# Fitting a minibinder to a surface both oily and charged

How does a small protein cover a patch of hydrophobic side chains when charged groups sit right beside it? Burying nonpolar surface is favorable, but a charge stripped of its water needs a partner in return. We meet this problem on phosphopantetheine adenylyltransferase from Treponema pallidum, where a helix displays nonpolar and acidic side chains together, with basic residues nearby.

Here is the target: MKAIFAGSFDPPTFGHLDLVLRARSLFAEVHVLVAVNVQKRYLLSECERVDLMRQVLGDRPGVYVFPWRSLVVTYARDVGARVLVRGVRNATDFCQEFDLAWVHRALDAGLETVFLAAKPCYAALRSSMVREVASFGGDVSTFVPRVVARLLQEKFTQA

And here is our starting design, a minibinder of 63 residues: MTEEEKKFLAKNIRRLGRSNLKDNPELADMVKLYLRELIENFDDEDIKETAREALEIVEEQSN

Backbone model:
Amino acid sequence: MKAIFAGSFDPPTFGHLDLVLRARSLFAEVHVLVAVNVQKRYLLSECERVDLMRQVLGDRPGVYVFPWRSLVVTYARDVGARVLVRGVRNATDFCQEFDLAWVHRALDAGLETVFLAAKPCYAALRSSMVREVASFGGDVSTFVPRVVARLLQEKFTQA
Amino acid sequence: MTEEEKKFLAKNIRRLGRSNLKDNPELADMVKLYLRELIENFDDEDIKETAREALEIVEEQSN
């Protein structure tokens, strides 16, 4: 069975990596979709986010990373994926994700949402927090893989 | 979709629009994309109008 894990990954974090690997242990394929929204400003370019996710996940059988500009449900139809995996950090996330799951089903009744509880050590981990810490010159090495931390350092030290 | 399912969907859309998405910007991005899809392509005008109202609120949070 094929599953999709979608996000901005701006930047990728250990929280994202944990969820992808846990999803891969449950599903034969995990398609990691790097969301591209032309109306959103990202710290990292589309190419940087895709490349970082590929580097972080490495050469793992059954894990695929692609940019995607449209709805996740459209990608799911194209590749025959039946499952959307969402990480939830707390009860507030779950309530919001619950409502979004029904919007997904209204658009494609064949796509089921599966929720994975974030590990407690990642419950407060957000890409926005990582960007903020990095922007102040803070050490993000406990939140992101080394390749990600290095790129963030470069982003905020370049003129 | 049955009329009961549409009423449930409308409640979900309104609740999403009223929720505080500031702490989950990745979810906010997804919510906006799906609301835009509903507005564009869903075959029920009450659901489309509900989605327009929700999208306006969510976009104001993001700006």
């Amino acid at each position: 069975m094929k599953a999709i894990f979608a996000g901005s990954f701006d930047p990728p974090t250990f929280g994202h990596l944990d969820l992808v690997l846990r999803a891969r242990s449950l599903f034969a394929e995990v398609h990691v979709l790097v969301a591209v929204n032309v109306q959103k400003r990202y710290l990292l370019s589309e190419c940087e986010r895709v490349d970082l996710m590929r580097q972080v996940l490495g050469d793992r059988p059954g894990v695929y990373v692609f940019p995607w500009r449209s709805l996740v449900v459209t990608y799911a139809r194209d590749v025959g994926a039946r499952v959307l995996v969402r990480g939830v950090r707390n009860a507030t996330d779950f309530c919001q994700e619950f409502d979004l799951a029904w919007v997904h089903r209204a658009l494609d009744a064949g796509l089921e949402t599966v929720f994975l509880a974030a590990k407690p050590c990642y419950a407060a981990l957000r890409s926005s927090m990582v960007r903020e810490v990095a922007s102040f010159g803070g050490d993000v090495s406990t939140f992101v893989p080394r390749v990600v931390a290095r790129l963030l350092q470069e982003k905020f030290t370049q003129a | 979709m049955t009329e009961e399912e549409k009423k449930f969907l409308a409640k979900n859309i309104r609740r999403l629009g009223r929720s505080n998405l500031k702490d989950n910007p990745e979810l906010a991005d997804m919510v906006k994309l799906y609301l835009r899809e509903l507005i564009e392509n869903f075959d029920d005008e009450d659901i489309k109008e509900t989605a327009r109202e929700a999208l306006e609120i969510v976009e104001e949070q993001s700006n």

Nothing here has been measured at the bench: structures and effects on binding are all computed. Each variant is built from the best design so far, and every mutation is in the binder.

## Along the target's hydrophobic ridge

We begin by setting the Leu33 to Met variant against the starting design, and its predicted binding is indistinguishable. Leu33, on the binder's second helix, only grazes target Leu71, whereas methionine rests against it. Elsewhere, binder Asp23 loses a backbone hydrogen bond to target Arg89, so perhaps gain and loss cancel. We keep leucine.

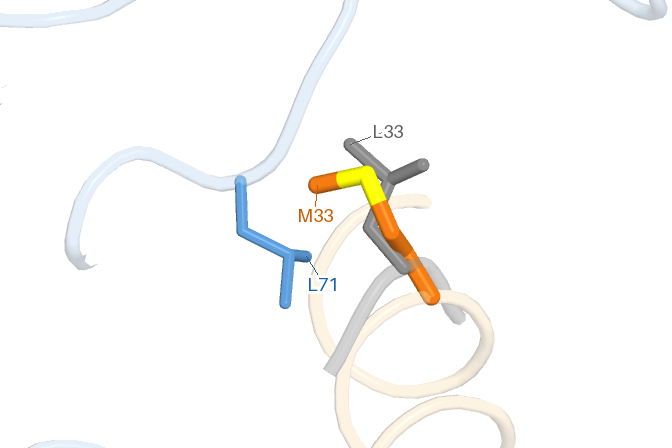
Leu33 to Met beside target Leu71, with the old side chain in gray, the new one in orange and the target in blue. Throughout, dashed lines are the polar contacts of just the one model drawn; the text goes by what most predictions agree on, which may be fewer bonds.

Change Leu38 to Val, further along that helix, and the design is expected to bind much as before. Leucine reaches target Val103 and Leu107, while the shorter valine reaches only Leu107. That extra reach seems dispensable, but with nothing gained, Leu38 stays.

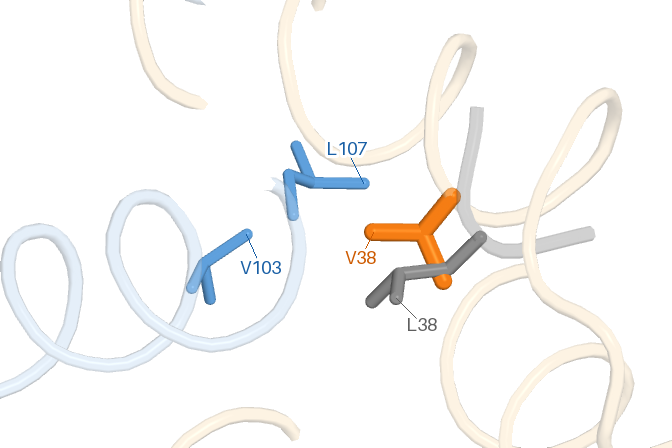
Leu38 to Val, with target Val103 and Leu107.

Now Phe8 to Leu, on the first helix: predicted binding holds steady. The ring's contact with target Trp102 disappears, as does the hydrogen bond from binder Asn12 to target Asp99. Apparently neither is essential, and we stay with the starting design.

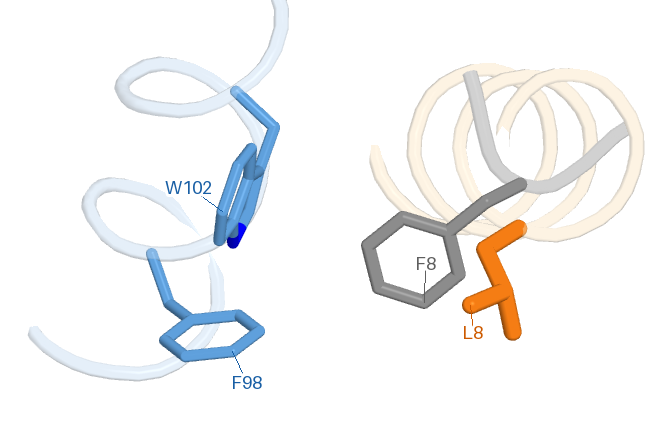
Phe8 to Leu, with target Phe98 and Trp102.

For Tyr34 to Leu, on the second helix, computed binding is much higher. Tyrosine touches target Leu71, Val73, Leu100, Val103, His104 and Leu107, and hydrogen bonds to the backbone of target Val72. Leucine keeps only Val103 and His104.

Why would touching less help? Possibly the bulky ring hinders the way the helices settle. The first helix does rearrange its contacts: binder Phe8 gains target Ala106, binder Leu9 trades target Val103 for Leu107, and binder Asn12 leaves target Asp99 for Val103. We carry Leu34 forward.

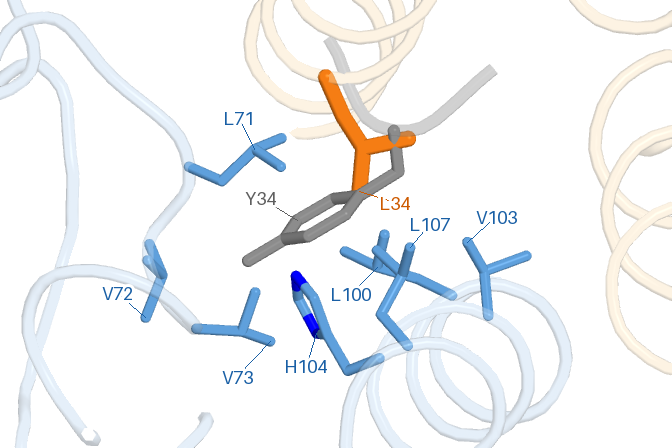
Tyr34 to Leu, among target Leu71, Val72, Val73, Leu100, Val103, His104 and Leu107.

## Around the target's Gln96, Glu97 and Asp99

Leu27 to Ser seems to diminish predicted affinity sharply. Leucine, early in the second helix, lies against target Gln96 and Glu97. Serine offers a hydrogen bond to Glu97 instead. Other hydrogen bonds appear too, but binder Asn24 and Glu26 lose their links to target Arg126. Even polar side chains have carbon stems worth covering, and serine is probably too small for that job. We set it aside.

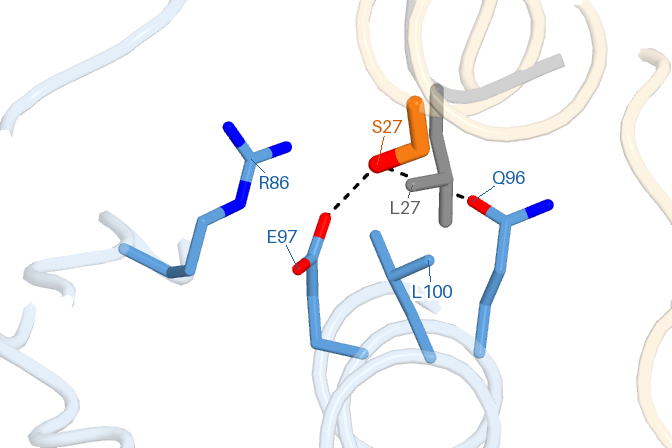
Leu27 to Ser, with target Arg86, Gln96, Glu97 and Leu100.

When the Leu27 to Phe variant is set against the best design so far, its modelled binding is inferior. The ring keeps leucine's partners and adds target Leu100. However, binder Ile13, Leu21 and Asn24 lose their respective contacts with target Val103, Gln96 and Arg126. In this setting, making room for the ring may cost more than it returns, and Leu27 remains.

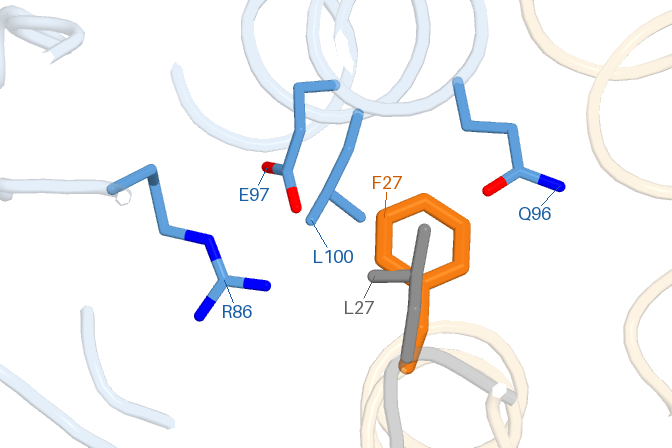
Leu27 to Phe, with target Arg86, Gln96, Glu97 and Leu100.

Make Phe8 to Leu, Asn12 to Gly, Ile13 to Gln and Asn24 to Gly together, and we get a far weaker predicted binder. Beforehand, the three first-helix residues collectively cover target Trp102, Val103 and Ala106, while Asn24, in a loop, hydrogen bonds to target Asp93, Gln96 and Arg126. Afterward, the binder cannot be placed reliably, so we have no new contacts to read. Glycine may loosen the helix, but we cannot blame any one mutation, and we keep none.

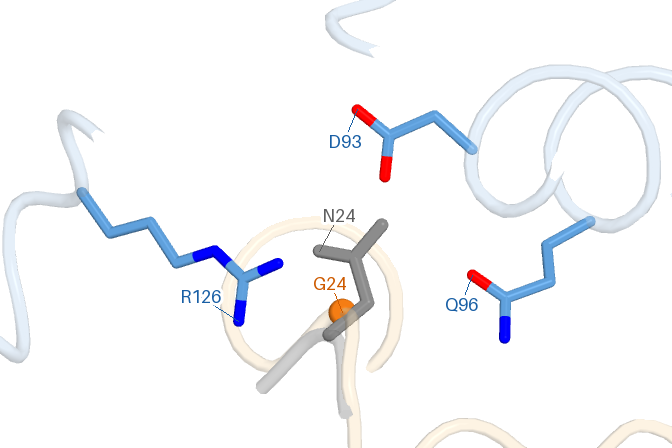
Asn24 to Gly, with target Asp93, Gln96 and Arg126.

Next, Arg15 to Leu: computed binding is about level with the best design so far. Arginine, on the first helix, lies along target Asp99 and forms a salt bridge with it, while leucine hardly reaches it. The bridge may be worth little once we allow for competition from water. Arg15 stays.

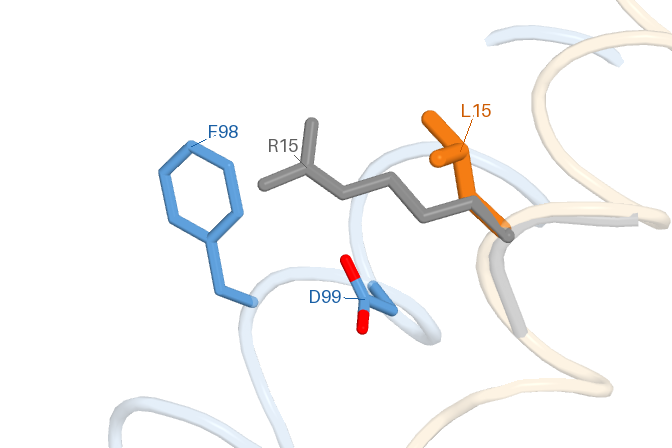
Arg15 to Leu, with target Phe98 and Asp99.

## Across both binder helices

For the combination of Asn12 to Ser, Leu27 to Phe, Met30 to Glu and Leu34 to Asn, predicted binding is higher. The binder shifts on the target. Where Asn12 touches target Trp102 and Val103, serine hydrogen bonds to target Asp99, and binder Leu9 takes over the vacated partners. Phe27 again adds target Leu100. Met30 lies against target Gly7 and Ala35, whereas glutamate forms a salt bridge with target Arg86 and touches Leu100. Position 34 moves from target Val103 and His104 to Leu100 and Leu107.

Notice that Phe27, unfavorable alone, now belongs to a favorable set. The shift may accommodate it, or its companions may outweigh it. We cannot divide the credit, and all four mutations go forward.

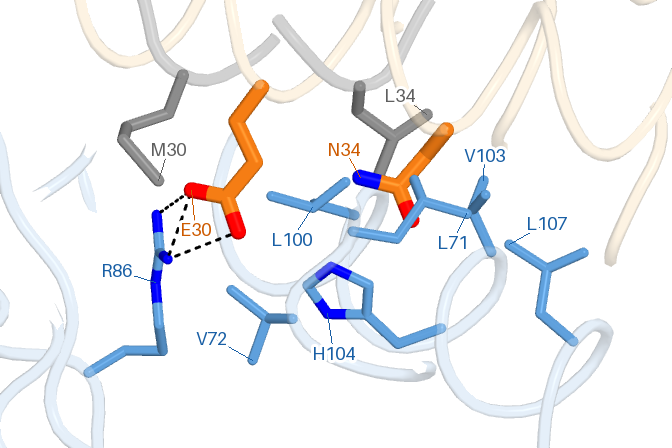
Leu34 to Asn and Met30 to Glu, with target residues including Arg86, Leu100, Val103, His104 and Leu107.

On this new background, Leu33 to Met seems to leave predicted affinity intact. Leucine already rests on target Leu71, and methionine adds target Ser70 to no evident benefit. We keep Leu33.

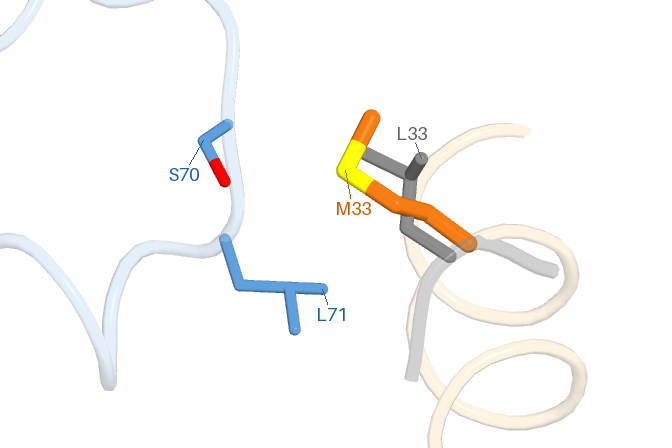
Leu33 to Met, with target Ser70 and Leu71.

We set the Leu16 to His variant against the best design so far, and find its computed binding far inferior. Leucine, on the first helix, sits against target Asp99 and Leu100. With histidine, no dependable arrangement of the complex emerges. A rigid, polar ring may fit this space poorly, though we have no contacts to confirm it. Leu16 stays.

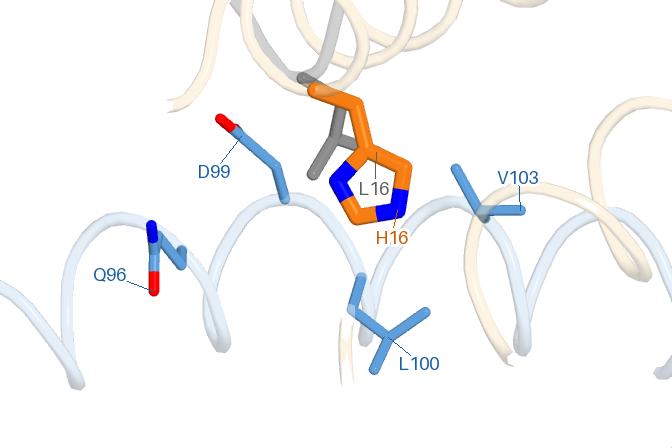
Leu16 to His, with target Gln96, Asp99, Leu100 and Val103.

Change Phe8 to Gln, and the design ends up a stronger predicted binder. At this stage the phenylalanine has no lasting contact with the target. Glutamine lies against target Trp102, and binder Met1 and Glu5 join it there, although binder Asn34 lets go of target Leu100. A flexible, polar side chain plausibly helps the start of the first helix settle around the tryptophan. Gln8 goes forward.

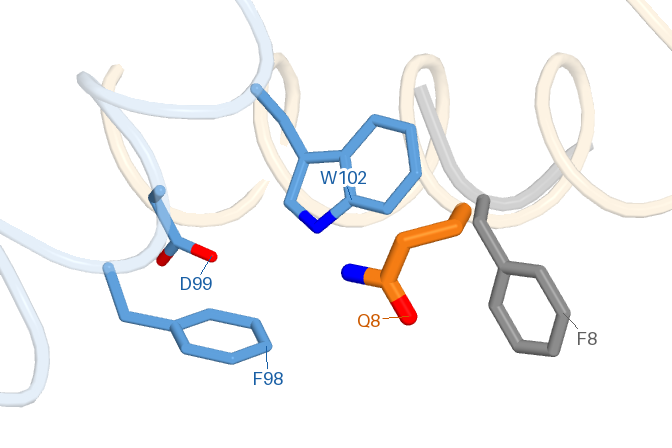
Phe8 to Gln, with target Phe98, Asp99 and Trp102.

Now Leu9 to Val, Phe27 to Leu, Leu38 to Phe and Phe42 to Leu together: modelled binding deteriorates badly. Position 9 loses target Trp102 and Val103, keeping only Ala106. Position 27 loses target Glu97. Position 42, in a loop, gives up target Ala106, which the enlarged residue 38 now reaches. Every one of these side chains is still hydrophobic, so shape probably matters, though this variant cannot tell us where. We discard the set.

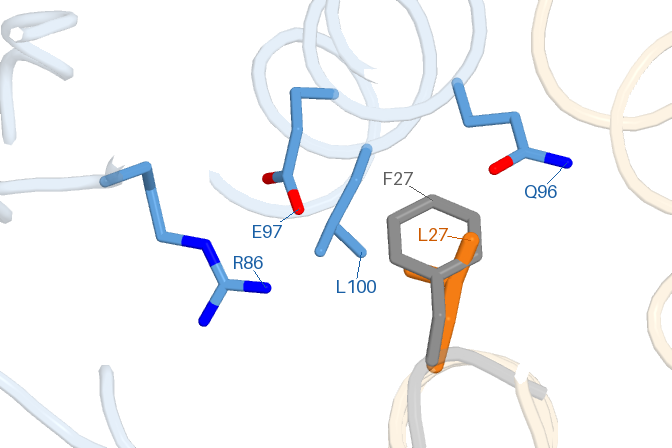
Phe27 to Leu, with target Arg86, Gln96, Glu97 and Leu100.

For Arg15 to Lys, Asn24 to Ile, Asn34 to Ile and Glu37 to Met, predicted binding is much lower. Lysine preserves the salt bridge to target Asp99, and position 24 remains at the fringe. Asn34 touches only target Leu107, while isoleucine adds Leu100, Val103 and His104. Position 37 keeps target Leu71 but trades Leu107 for Ser70. Meanwhile, binder Met1 leaves target Trp102 and Ala106. These mixed changes single out no cause, and none of the mutations is kept.

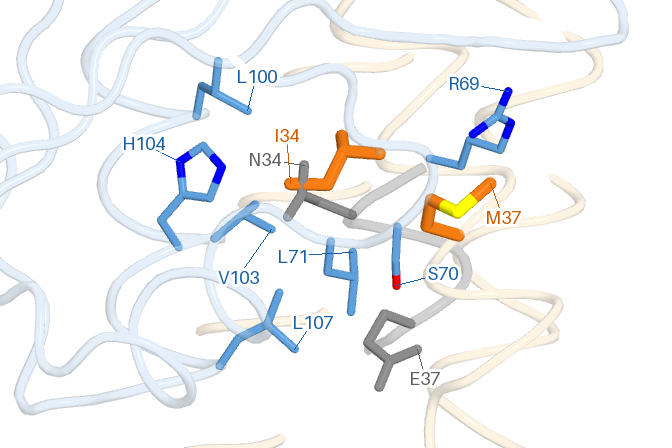
Asn34 to Ile and Glu37 to Met, with target residues including Ser70, Leu71, Leu100, Val103, His104 and Leu107.

## The rim and the center of the interface

Glu5 to Trp, early in the first helix, seems to diminish computed affinity. Glutamate rests on target Trp102, and tryptophan reaches both that residue and target Ala106. Some contacts form elsewhere, but binder Met1 loses those very same partners, suggesting that the large ring displaces a useful neighbor. We keep Glu5.

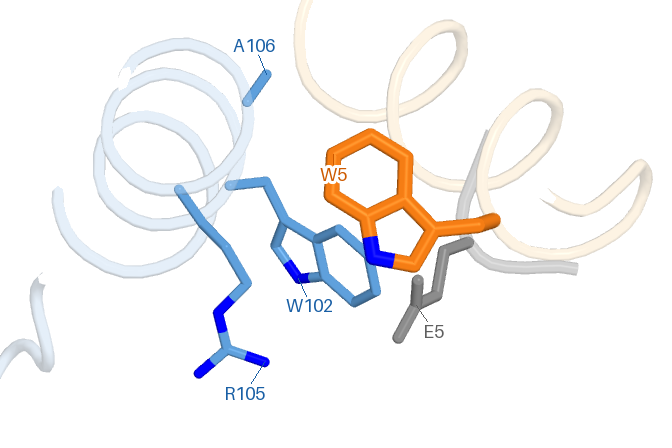
Glu5 to Trp, with target Trp102, Arg105 and Ala106.

Set against the best design so far, the Leu16 to Tyr variant is predicted to bind far less well. Tyrosine retains leucine's contact with target Asp99 and adds a hydrogen bond to the backbone of target Leu100, so the contacts alone do not explain the loss. Together with histidine, it suggests that polar rings suit this position poorly. Leucine stays.

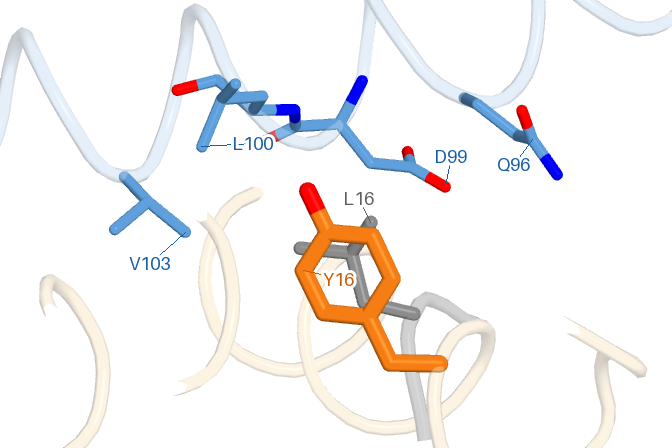
Leu16 to Tyr, with target Gln96, Asp99, Leu100 and Val103.

Change Glu26 to Asn, near the start of the second helix, and expected binding is about the same. Glutamate lies against target Gly7 and Ser8 and hydrogen bonds to that serine's backbone. Asparagine hydrogen bonds to target Ser8 and Lys40. One polar arrangement apparently substitutes for another, and we retain Glu26.

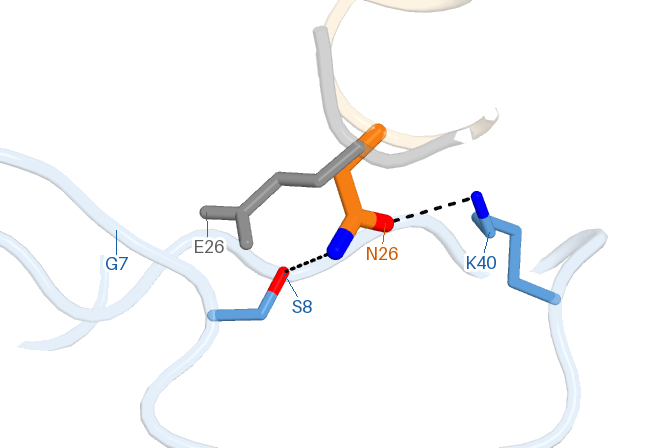
Glu26 to Asn, with target Gly7, Ser8 and Lys40.

Now Leu38 to Phe on its own: predicted binding falls steeply. The ring keeps target Val103 and Leu107 and adds Ala106, but binder Met1 and Leu9 lose target Trp102, and binder Glu26 loses target Gly7. Since the smaller valine is tolerated in the starting design, excess bulk is the likely trouble. Leu38 remains.

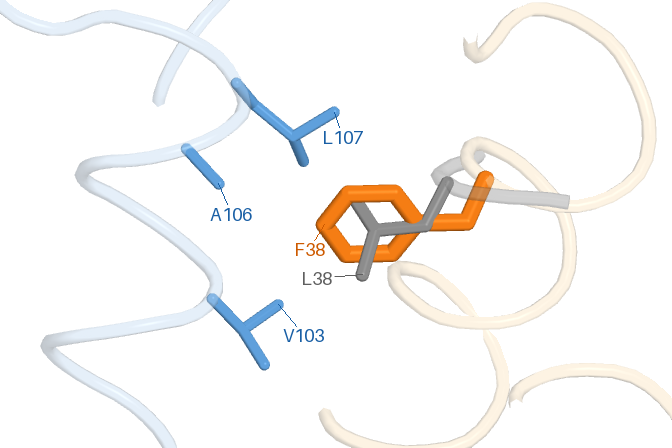
Leu38 to Phe, with target Val103, Ala106 and Leu107.

For Glu5 to Leu, modelled binding is lower. Leucine does not maintain glutamate's contact with target Trp102, and binder Met1 again comes away from target Trp102 and Ala106. Both hydrophobic replacements thus disturb the binder's amino terminus, which glutamate may help to position. We keep Glu5.

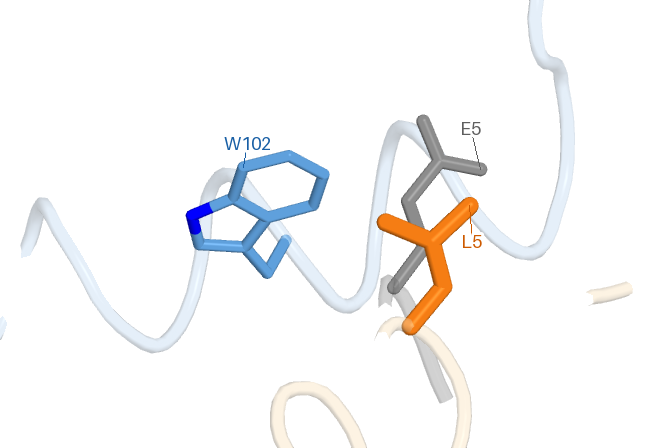
Glu5 to Leu, with target Trp102.

## The interface as a whole

The best design overall carries Phe8 to Gln, Asn12 to Ser, Leu27 to Phe, Met30 to Glu and Tyr34 to Asn, the last by way of leucine. Its complex is modelled with confidence, and it is predicted to bind far better than the starting design.

Here is its sequence: MTEEEKKQLAKSIRRLGRSNLKDNPEFADEVKLNLRELIENFDDEDIKETAREALEIVEEQSN

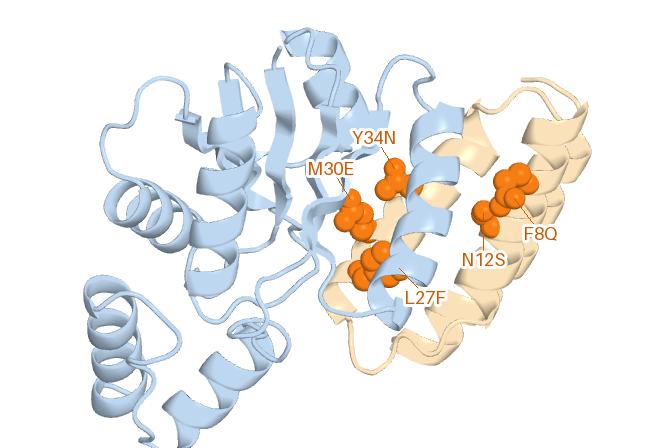
The whole final complex, with the target in pale blue, the binder in pale orange and the side chains that differ from the start as orange spheres.

So what does this target want? The predictions favor moderately sized aliphatic side chains along its helix: binder Leu9 against target Trp102, Val103 and Ala106, binder Leu16 beside target Asp99, and binder Leu38 against target Val103 and Leu107. Around target Trp102, they favor the binder's Met1 supported by the flexible, polar Glu5 and Gln8.

They also favor a group of binder residues whose benefit we see only in combination: a small hydrogen-bonding residue at 12 for target Asp99, a ring at 27 over target Gln96, Glu97 and Leu100, an acid at 30 for target Arg86, and asparagine at 34. At that last position, leucine alone is already much preferred to tyrosine. Binder positions 15, 26 and 33 tolerate the single mutations tried.

The predictions argue against polar rings at 16, a bulky ring at 38, serine at 27 and hydrophobic replacements at 5. Above all, they favor side chains that fit without dislodging their neighbors, because on this surface a residue can gain contacts while the design as a whole loses predicted affinity.